# Designing a minibinder for an Actinomadura anti-anti-sigma factor

The target is an anti-anti-sigma regulatory factor from Actinomadura.

Target sequence: MRTPFTTPSGISVKFSPRQTVLRLPAVFGLANYDDLRDCSRRLLDDGTPAMVLDLTGCEYCDPSTMEAILRLHIHVSEVDTPLSLRLPASGTVPRVCATTGVSRVVPVEETGADGPPTHLHGRFRR

Starting binder sequence: SNKRILKLLDKLKREAKKADEIMQKAIEEGEGEEEIEKIEEAFIKIMIKLFKAIIKLLEKMKRERR

Predicted structure:
Amino acid sequence: MRTPFTTPSGISVKFSPRQTVLRLPAVFGLANYDDLRDCSRRLLDDGTPAMVLDLTGCEYCDPSTMEAILRLHIHVSEVDTPLSLRLPASGTVPRVCATTGVSRVVPVEETGADGPPTHLHGRFRR
Amino acid sequence: SNKRILKLLDKLKREAKKADEIMQKAIEEGEGEEEIEKIEEAFIKIMIKLFKAIIKLLEKMKRERR
């Protein structure tokens, strides 16, 4: 598991000595949900020292994305692995994290990159 | 306890799946944008309420880890 890879649903996994980074694709929805769960469980079983969930590339963010983050948070807490979020500096993703309260319970890194283009939340997109 | 939080997360997942199915059906049946937006707003409101309940429980658990 030392070589970076991309899961079938487009989650990019990169390894470093101190952490494993999972970068979510531009559109995250129910089709990606099980892939994130299964991938993260395998990585935690392999013994990563820390995990970062990177949402800086997400263009669309909905409640199912936040639910998946909270399930991961519970799992990493059960195995005493630190989890942090990497968020865009502005836009919909940090707003939804704040509105739902996810950013109060999951630590957020301060090194966010440029925010992705803003997509108005007005339709469910797949 | 985690049991209660996981039950709420399961409910949130079910509501998200139901919202997706309802929205898909509305789009296939040619519902107007106003009706589609009403459906979205109703489910978003339900989802946020569930998130706030889950977050409150998670914060309580964190305080009780002594």

All structures here, and every gain, loss or lack of change in binding, are computed rather than measured.

## Contacts around target R71, I74 and R104

The double mutation Q24L/E59D is expected to weaken binding greatly relative to the starting binder, our first reference. Binder Q24 has no lasting contact with the target, whereas E59 forms a salt bridge with target R104 and rests against V105. The variant cannot be placed reliably on the target. Aspartate keeps the charge but may be too short for the bridge, although Q24L could also be responsible.

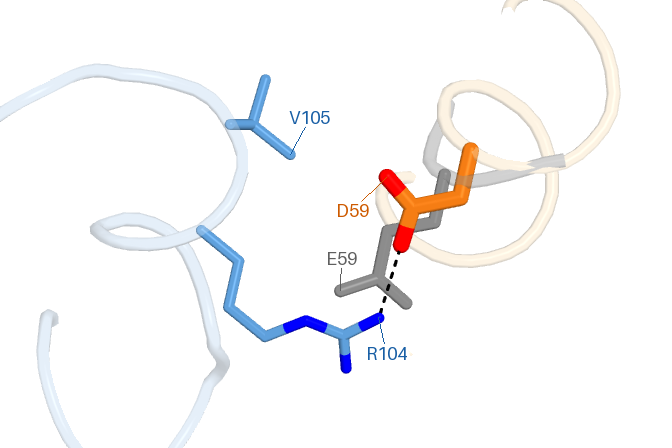
E59D beside target R104 and V105, with the old side chain in gray, the new one in orange and target residues in blue. Throughout, dashed lines are the polar contacts of just the one model drawn; some don't hold up in repeat predictions, and the text doesn't count them.

With L9N, the variant likely ranks far below the reference as a binder. L9, on the binder's first helix, nestles against target E67, L70 and R71, and with asparagine there is no dependable model of the complex. A small polar amide probably cannot replace leucine against L70 and the aliphatic stems of the two charged residues.

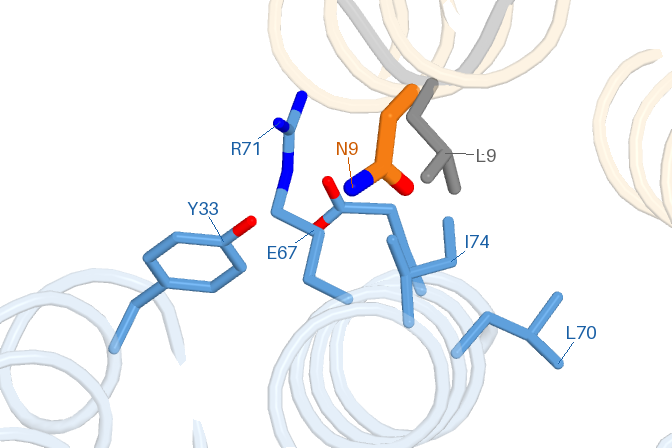
L9N, with the variant laid onto the earlier pose, near target E67, L70 and R71.

The binder bearing D10F/E59Y falls far short of the reference in predicted binding. Both original residues form salt bridges, D10 with target R71 and E59 with target R104. Aromatic rings offer neither arginine a negative charge, which may explain why no clear binding mode emerges. The two effects cannot be separated here.

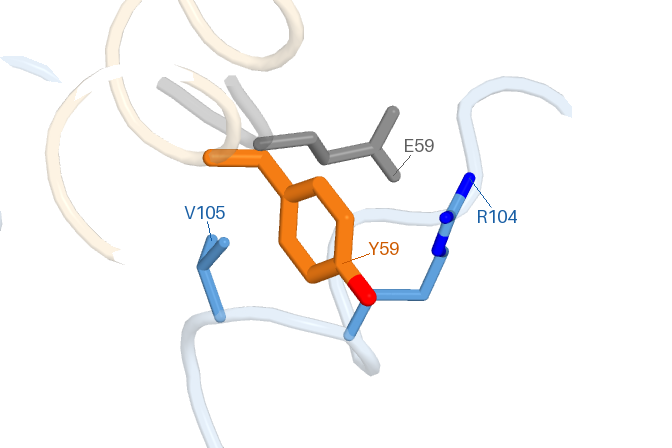
E59Y beside target R104 and V105.

Given I5F/A19D, predicted binding drops sharply. Binder I5 lies against target I74, while A19 makes no regular contact, and the variant's placement is uncertain. The ring may be too bulky beside I74, or aspartate, a poor helix former, may unsettle the first helix.

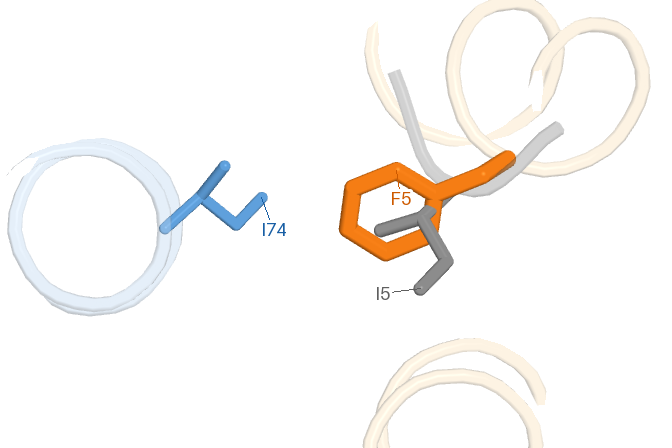
I5F beside target I74.

## The hydrophobic center and its surroundings

K17S produces predicted binding equivalent to that of the reference. Neither lysine nor serine at this first-helix position holds a contact with the target, so there seems to be little to lose. The reference keeps K17.

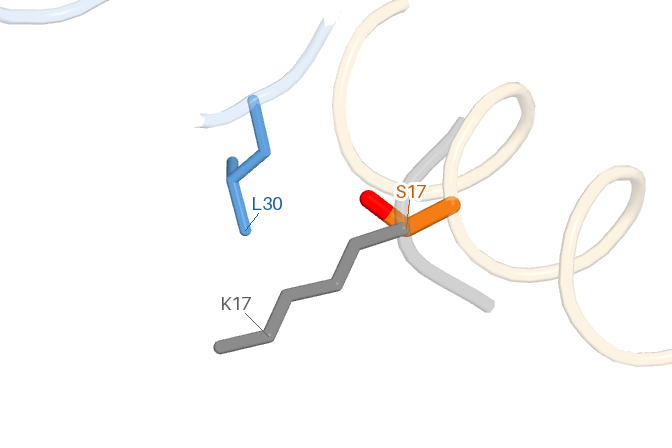
K17S near target L30.

E33D/F51Y is expected to weaken binding. Binder position 33 stays clear of the target with either acid, but F51, on the second helix, sits among target P63, M66, L70 and T100. Tyrosine keeps these neighbors except P63. New contacts form with target P63, T99 and T100 elsewhere, while binder N2 loses its hydrogen bond to E78 and binder I55 leaves L70. The contacts point toward F51Y, but this pair alone cannot establish that.

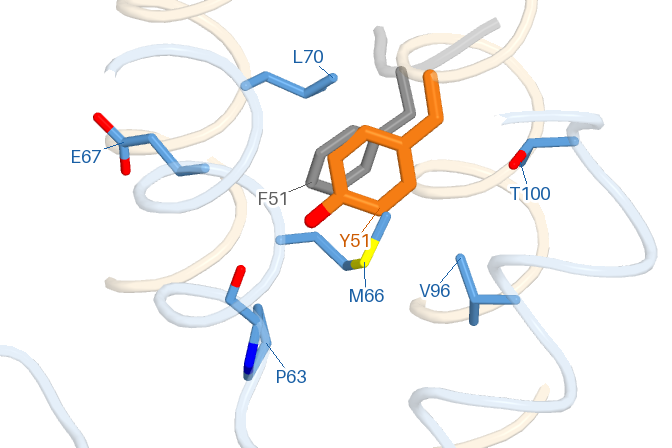
F51Y among target P63, M66, L70 and T100.

With E40D, the variant likely ranks alongside the reference. Binder residue 40 has no persistent target contact before or after shortening. Binder D20 now meets target L30, without evident benefit, and the mutation is not kept.

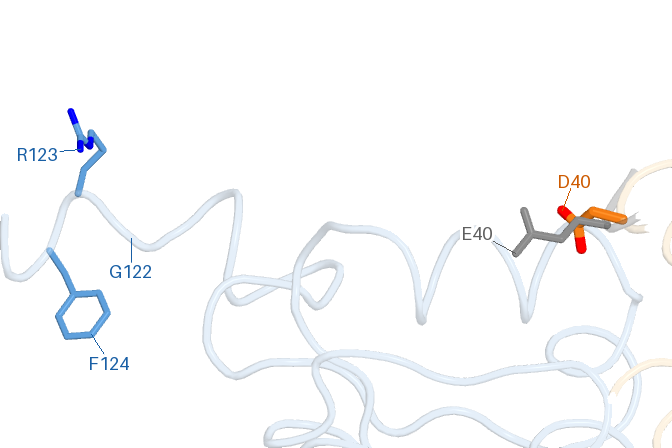
E40D near target G122, R123 and F124.

The binder bearing F51Y alone underperforms the reference in the prediction, so E33D is not needed for a loss. Tyrosine stays against target M66, L70 and T100, meets E67, and forms hydrogen bonds to the backbone of P63 and E67 in place of phenylalanine's packing with P63. Binder D20 also comes near the like-charged target D62. Burying a hydroxyl in this largely nonpolar site may cost more than the hydrogen bonds return.

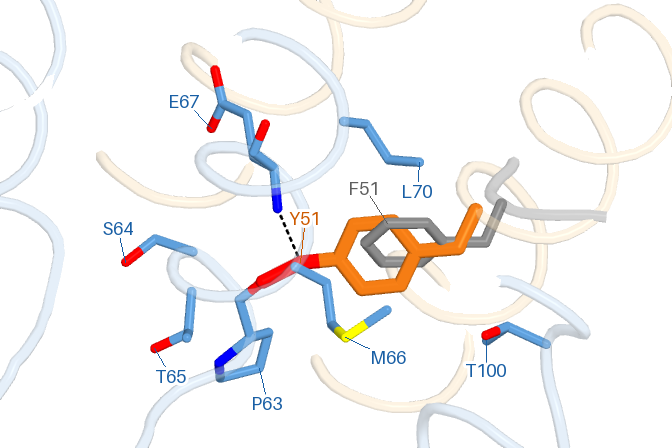
F51Y with target P63, M66, E67, L70 and T100.

Modelled binding drops with L9F/E33D. Binder residue 33 again stays off the target, and F9 keeps leucine's partners, target E67, L70 and R71, but the whole binder shifts. Its second helix gains contact with target T100, while binder N2, D10 and L58 lose their links to E78, R71 and V105, respectively. The larger ring plausibly displaces the binder, though E33D cannot be excluded. Together with L9N, this suggests that both size and hydrophobicity matter at position 9.

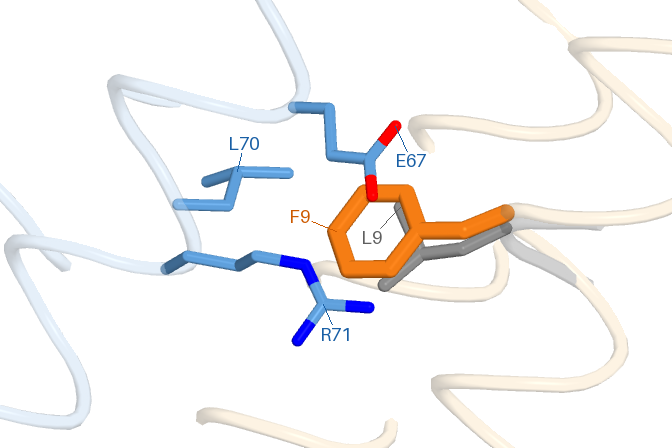
L9F beside target E67, L70 and R71, with the old binder laid onto the new pose.

## Along the second helix and across to the first

K60E produces looser predicted binding than the reference. Binder K60 has no stable contact with the target, yet the charge reversal leaves the binding mode unresolved. The contacts do not explain this result.

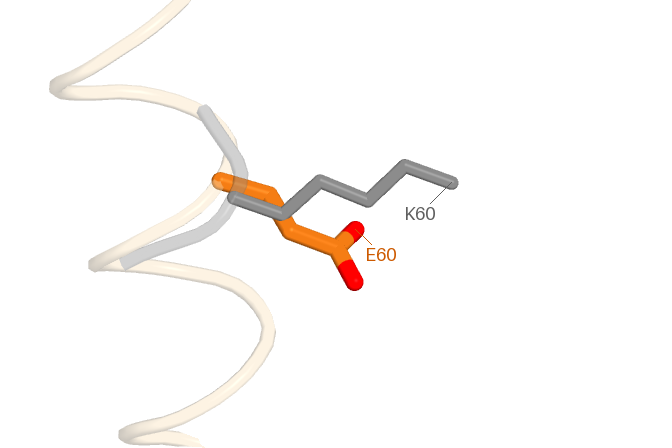
K60E, with no target residue close enough to be drawn.

I44L/K62R is expected to improve binding. Binder position 44 forms no lasting target contact with either side chain. K62 had none either, but R62 grazes target R104 and V105. Arginine's broad guanidinium group may extend the interface at this end of the helix, but neither mutation is tested alone. Both are carried forward in the new reference.

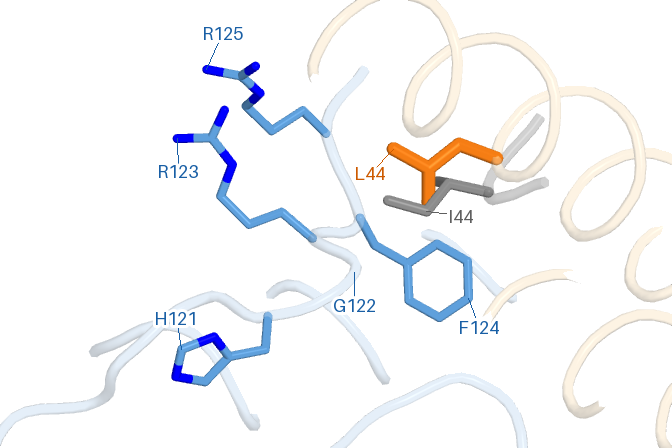
I44L near target residues H121 to R125.

With F51Y added to this reference, the variant likely ranks lower as a binder. Tyrosine again hydrogen bonds to the backbone of target P63 and E67, but gives up phenylalanine's packing against those residues. Fresh contacts from binder I48, K52 and I54 do not make up the difference. The site appears to prefer a plain nonpolar ring in both backgrounds.

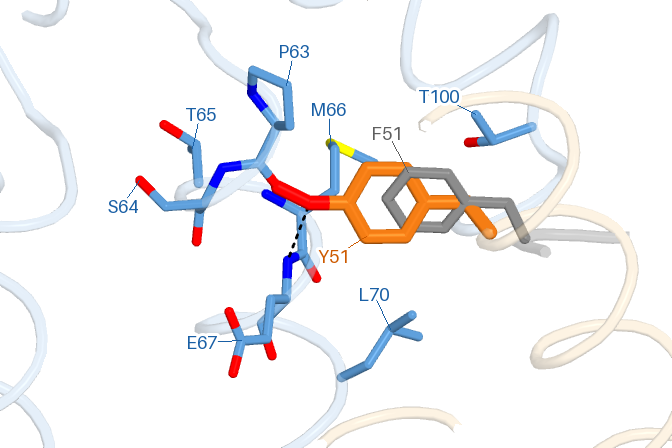
F51Y in the I44L/K62R background, with target P63, M66, E67, L70 and T100.

The binder bearing D10R is predicted to perform far worse than the reference. The acid that paired with target R71 becomes a positive charge, and no trustworthy complex results. Attraction has presumably turned into repulsion. This fits the D10F/E59Y result and suggests that R71 needs an acidic partner.

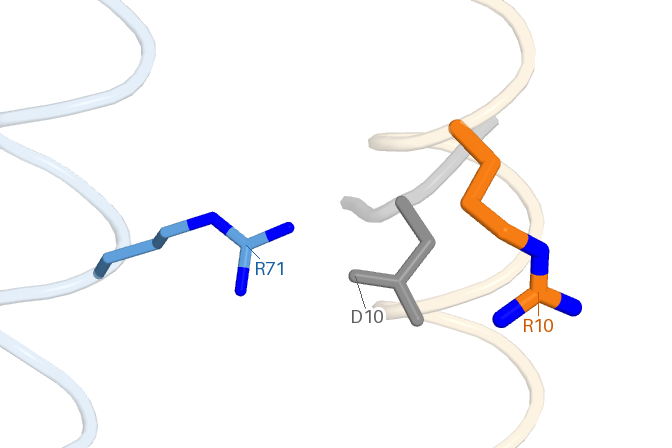
D10R beside target R71.

Given I55L, computed binding falls steeply. Binder I55 fits against target L70, G101 and V105, whereas the leucine variant finds no well-defined position on the target. The two residues are isomers of similar hydrophobicity, so shape is the probable cause: isoleucine branches at the beta carbon and leucine one carbon farther out.

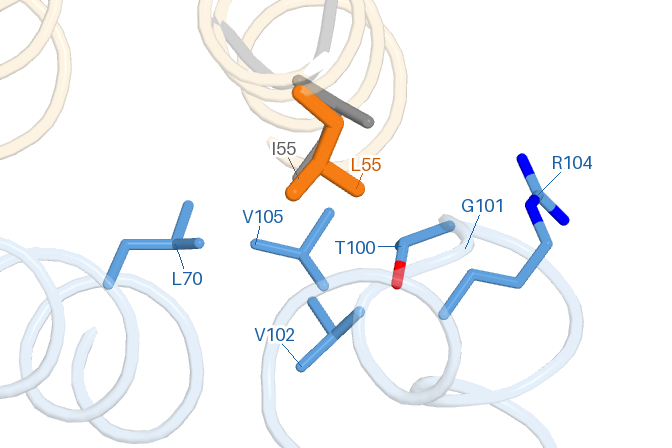
I55L among target L70, G101 and V105.

L44Y produces about the same predicted binding as the reference. Binder L44 does not engage the target, and tyrosine only brushes T99. Binder E40 gains contact with target G122, and L9 gains a backbone hydrogen bond to R71, with no net advantage. Position 44 seems tolerant, and the reference keeps leucine.

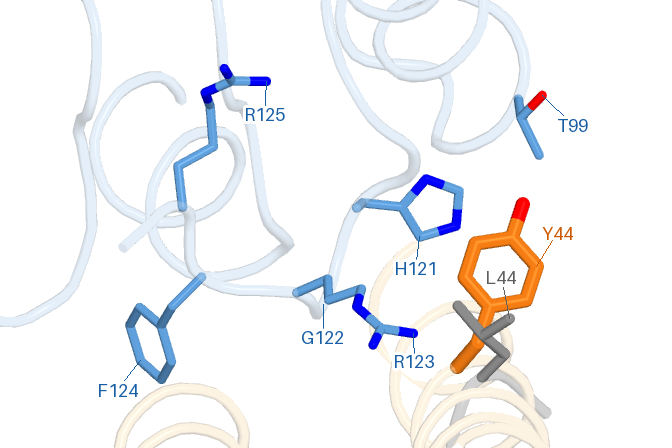
L44Y near target T99 and residues H121 to R125.

## Contacts around target P63, L70 and V105

L12N is expected to weaken binding. Binder L12 leans on target E67, while asparagine only skims E67 and P63. Binder F51 and L58 lose contact with target P63 and V105, respectively, although other contacts form with M66, T99 and T100. Leucine probably supplies nonpolar bulk that keeps this region well seated.

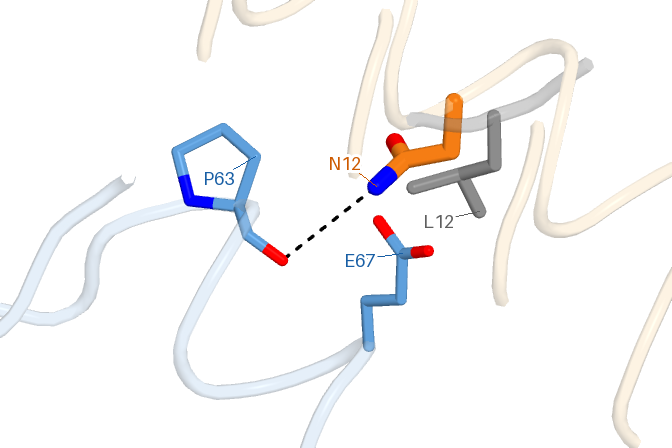
L12N beside target P63 and E67.

With E59N, the variant likely ranks below the reference. The shorter, neutral amide loses the salt bridge to target R104 and makes only glancing contact with V105. A bridge between binder K13 and target D34 also disappears. This single mutation shows that position 59 matters in its own right, and the earlier aspartate and tyrosine variants are consistent with a need for both charge and reach.

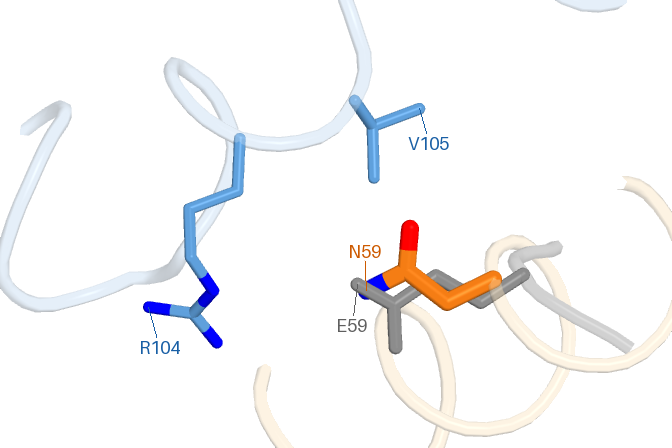
E59N beside target R104 and V105.

The binder bearing I54M trails the reference by a wide margin in predicted binding. Binder I54 only just reaches target L70, and methionine makes fuller contact with it. However, the binder shifts: F51 leaves target P63, while A16, M47 and I48 gain contacts with P63, M66 and T99, respectively. The longer side chain may lever the binder out of a better arrangement, so a closer local contact need not help the whole interface.

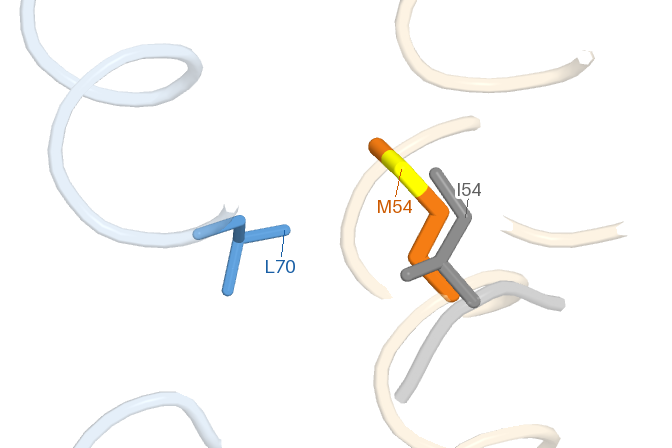
I54M beside target L70.

Given A16I, predicted binding rises greatly. The methyl group of binder A16 scarcely reaches target L30, whereas isoleucine settles against L30, P63 and S64. The larger hydrophobic side chain probably fills space that alanine left open and buries more nonpolar surface. This mutation is kept.

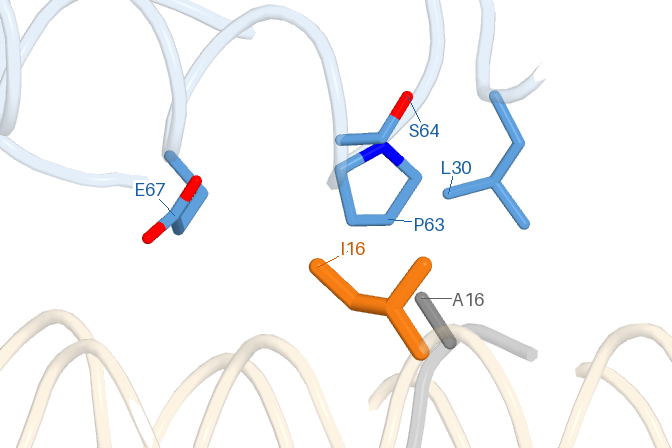
A16I with target L30, P63, S64 and E67.

## The complete interface

The best design overall carries A16I/I44L/K62R and is predicted to bind far better than the starting binder, with a confidently modelled interface.

Final binder sequence: SNKRILKLLDKLKREIKKADEIMQKAIEEGEGEEEIEKIEEAFLKIMIKLFKAIIKLLEKMRRERR

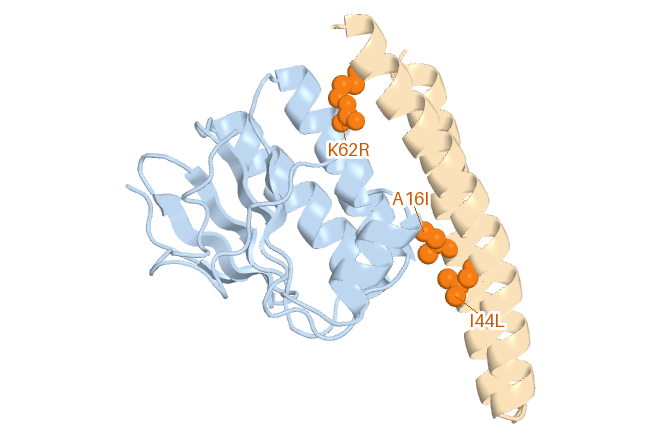
The final complex, with the target in pale blue, the binder in pale orange and the side chains that differ from the start as orange spheres.

The predictions favor a closely fitted hydrophobic face across both binder helices. On the first, I5 and L6 cover target I74, L9 meets E67, L70 and R71, and L12 rests on E67. Position 16 is better served by isoleucine than by alanine against target L30, P63 and S64. On the second helix, F51 occupies the site formed by target P63, M66, E67, L70 and T100, with binder M47 also against P63. Position 55 favors isoleucine against target L70, G101 and V105, and binder L58 covers H73 and V105.

Around this face, the predictions favor acids opposite two target arginines: D10 for R71 and E59 for R104. In the final model, binder N2 also hydrogen bonds to target E78, and binder R62 to the backbone of R104, although R62's separate contribution is unknown. Binder positions 17, 40 and 44 tolerate the mutations tried.

The predictions argue against removing either salt bridge, placing small polar residues at binder positions 9 or 12, adding a hydroxyl at 51, or reversing the charge at 60. Even the conservative swaps I54M and I55L are strongly disfavored. Added hydrophobic bulk appears useful where the target leaves room, as at position 16, and costly where it moves the binder out of place.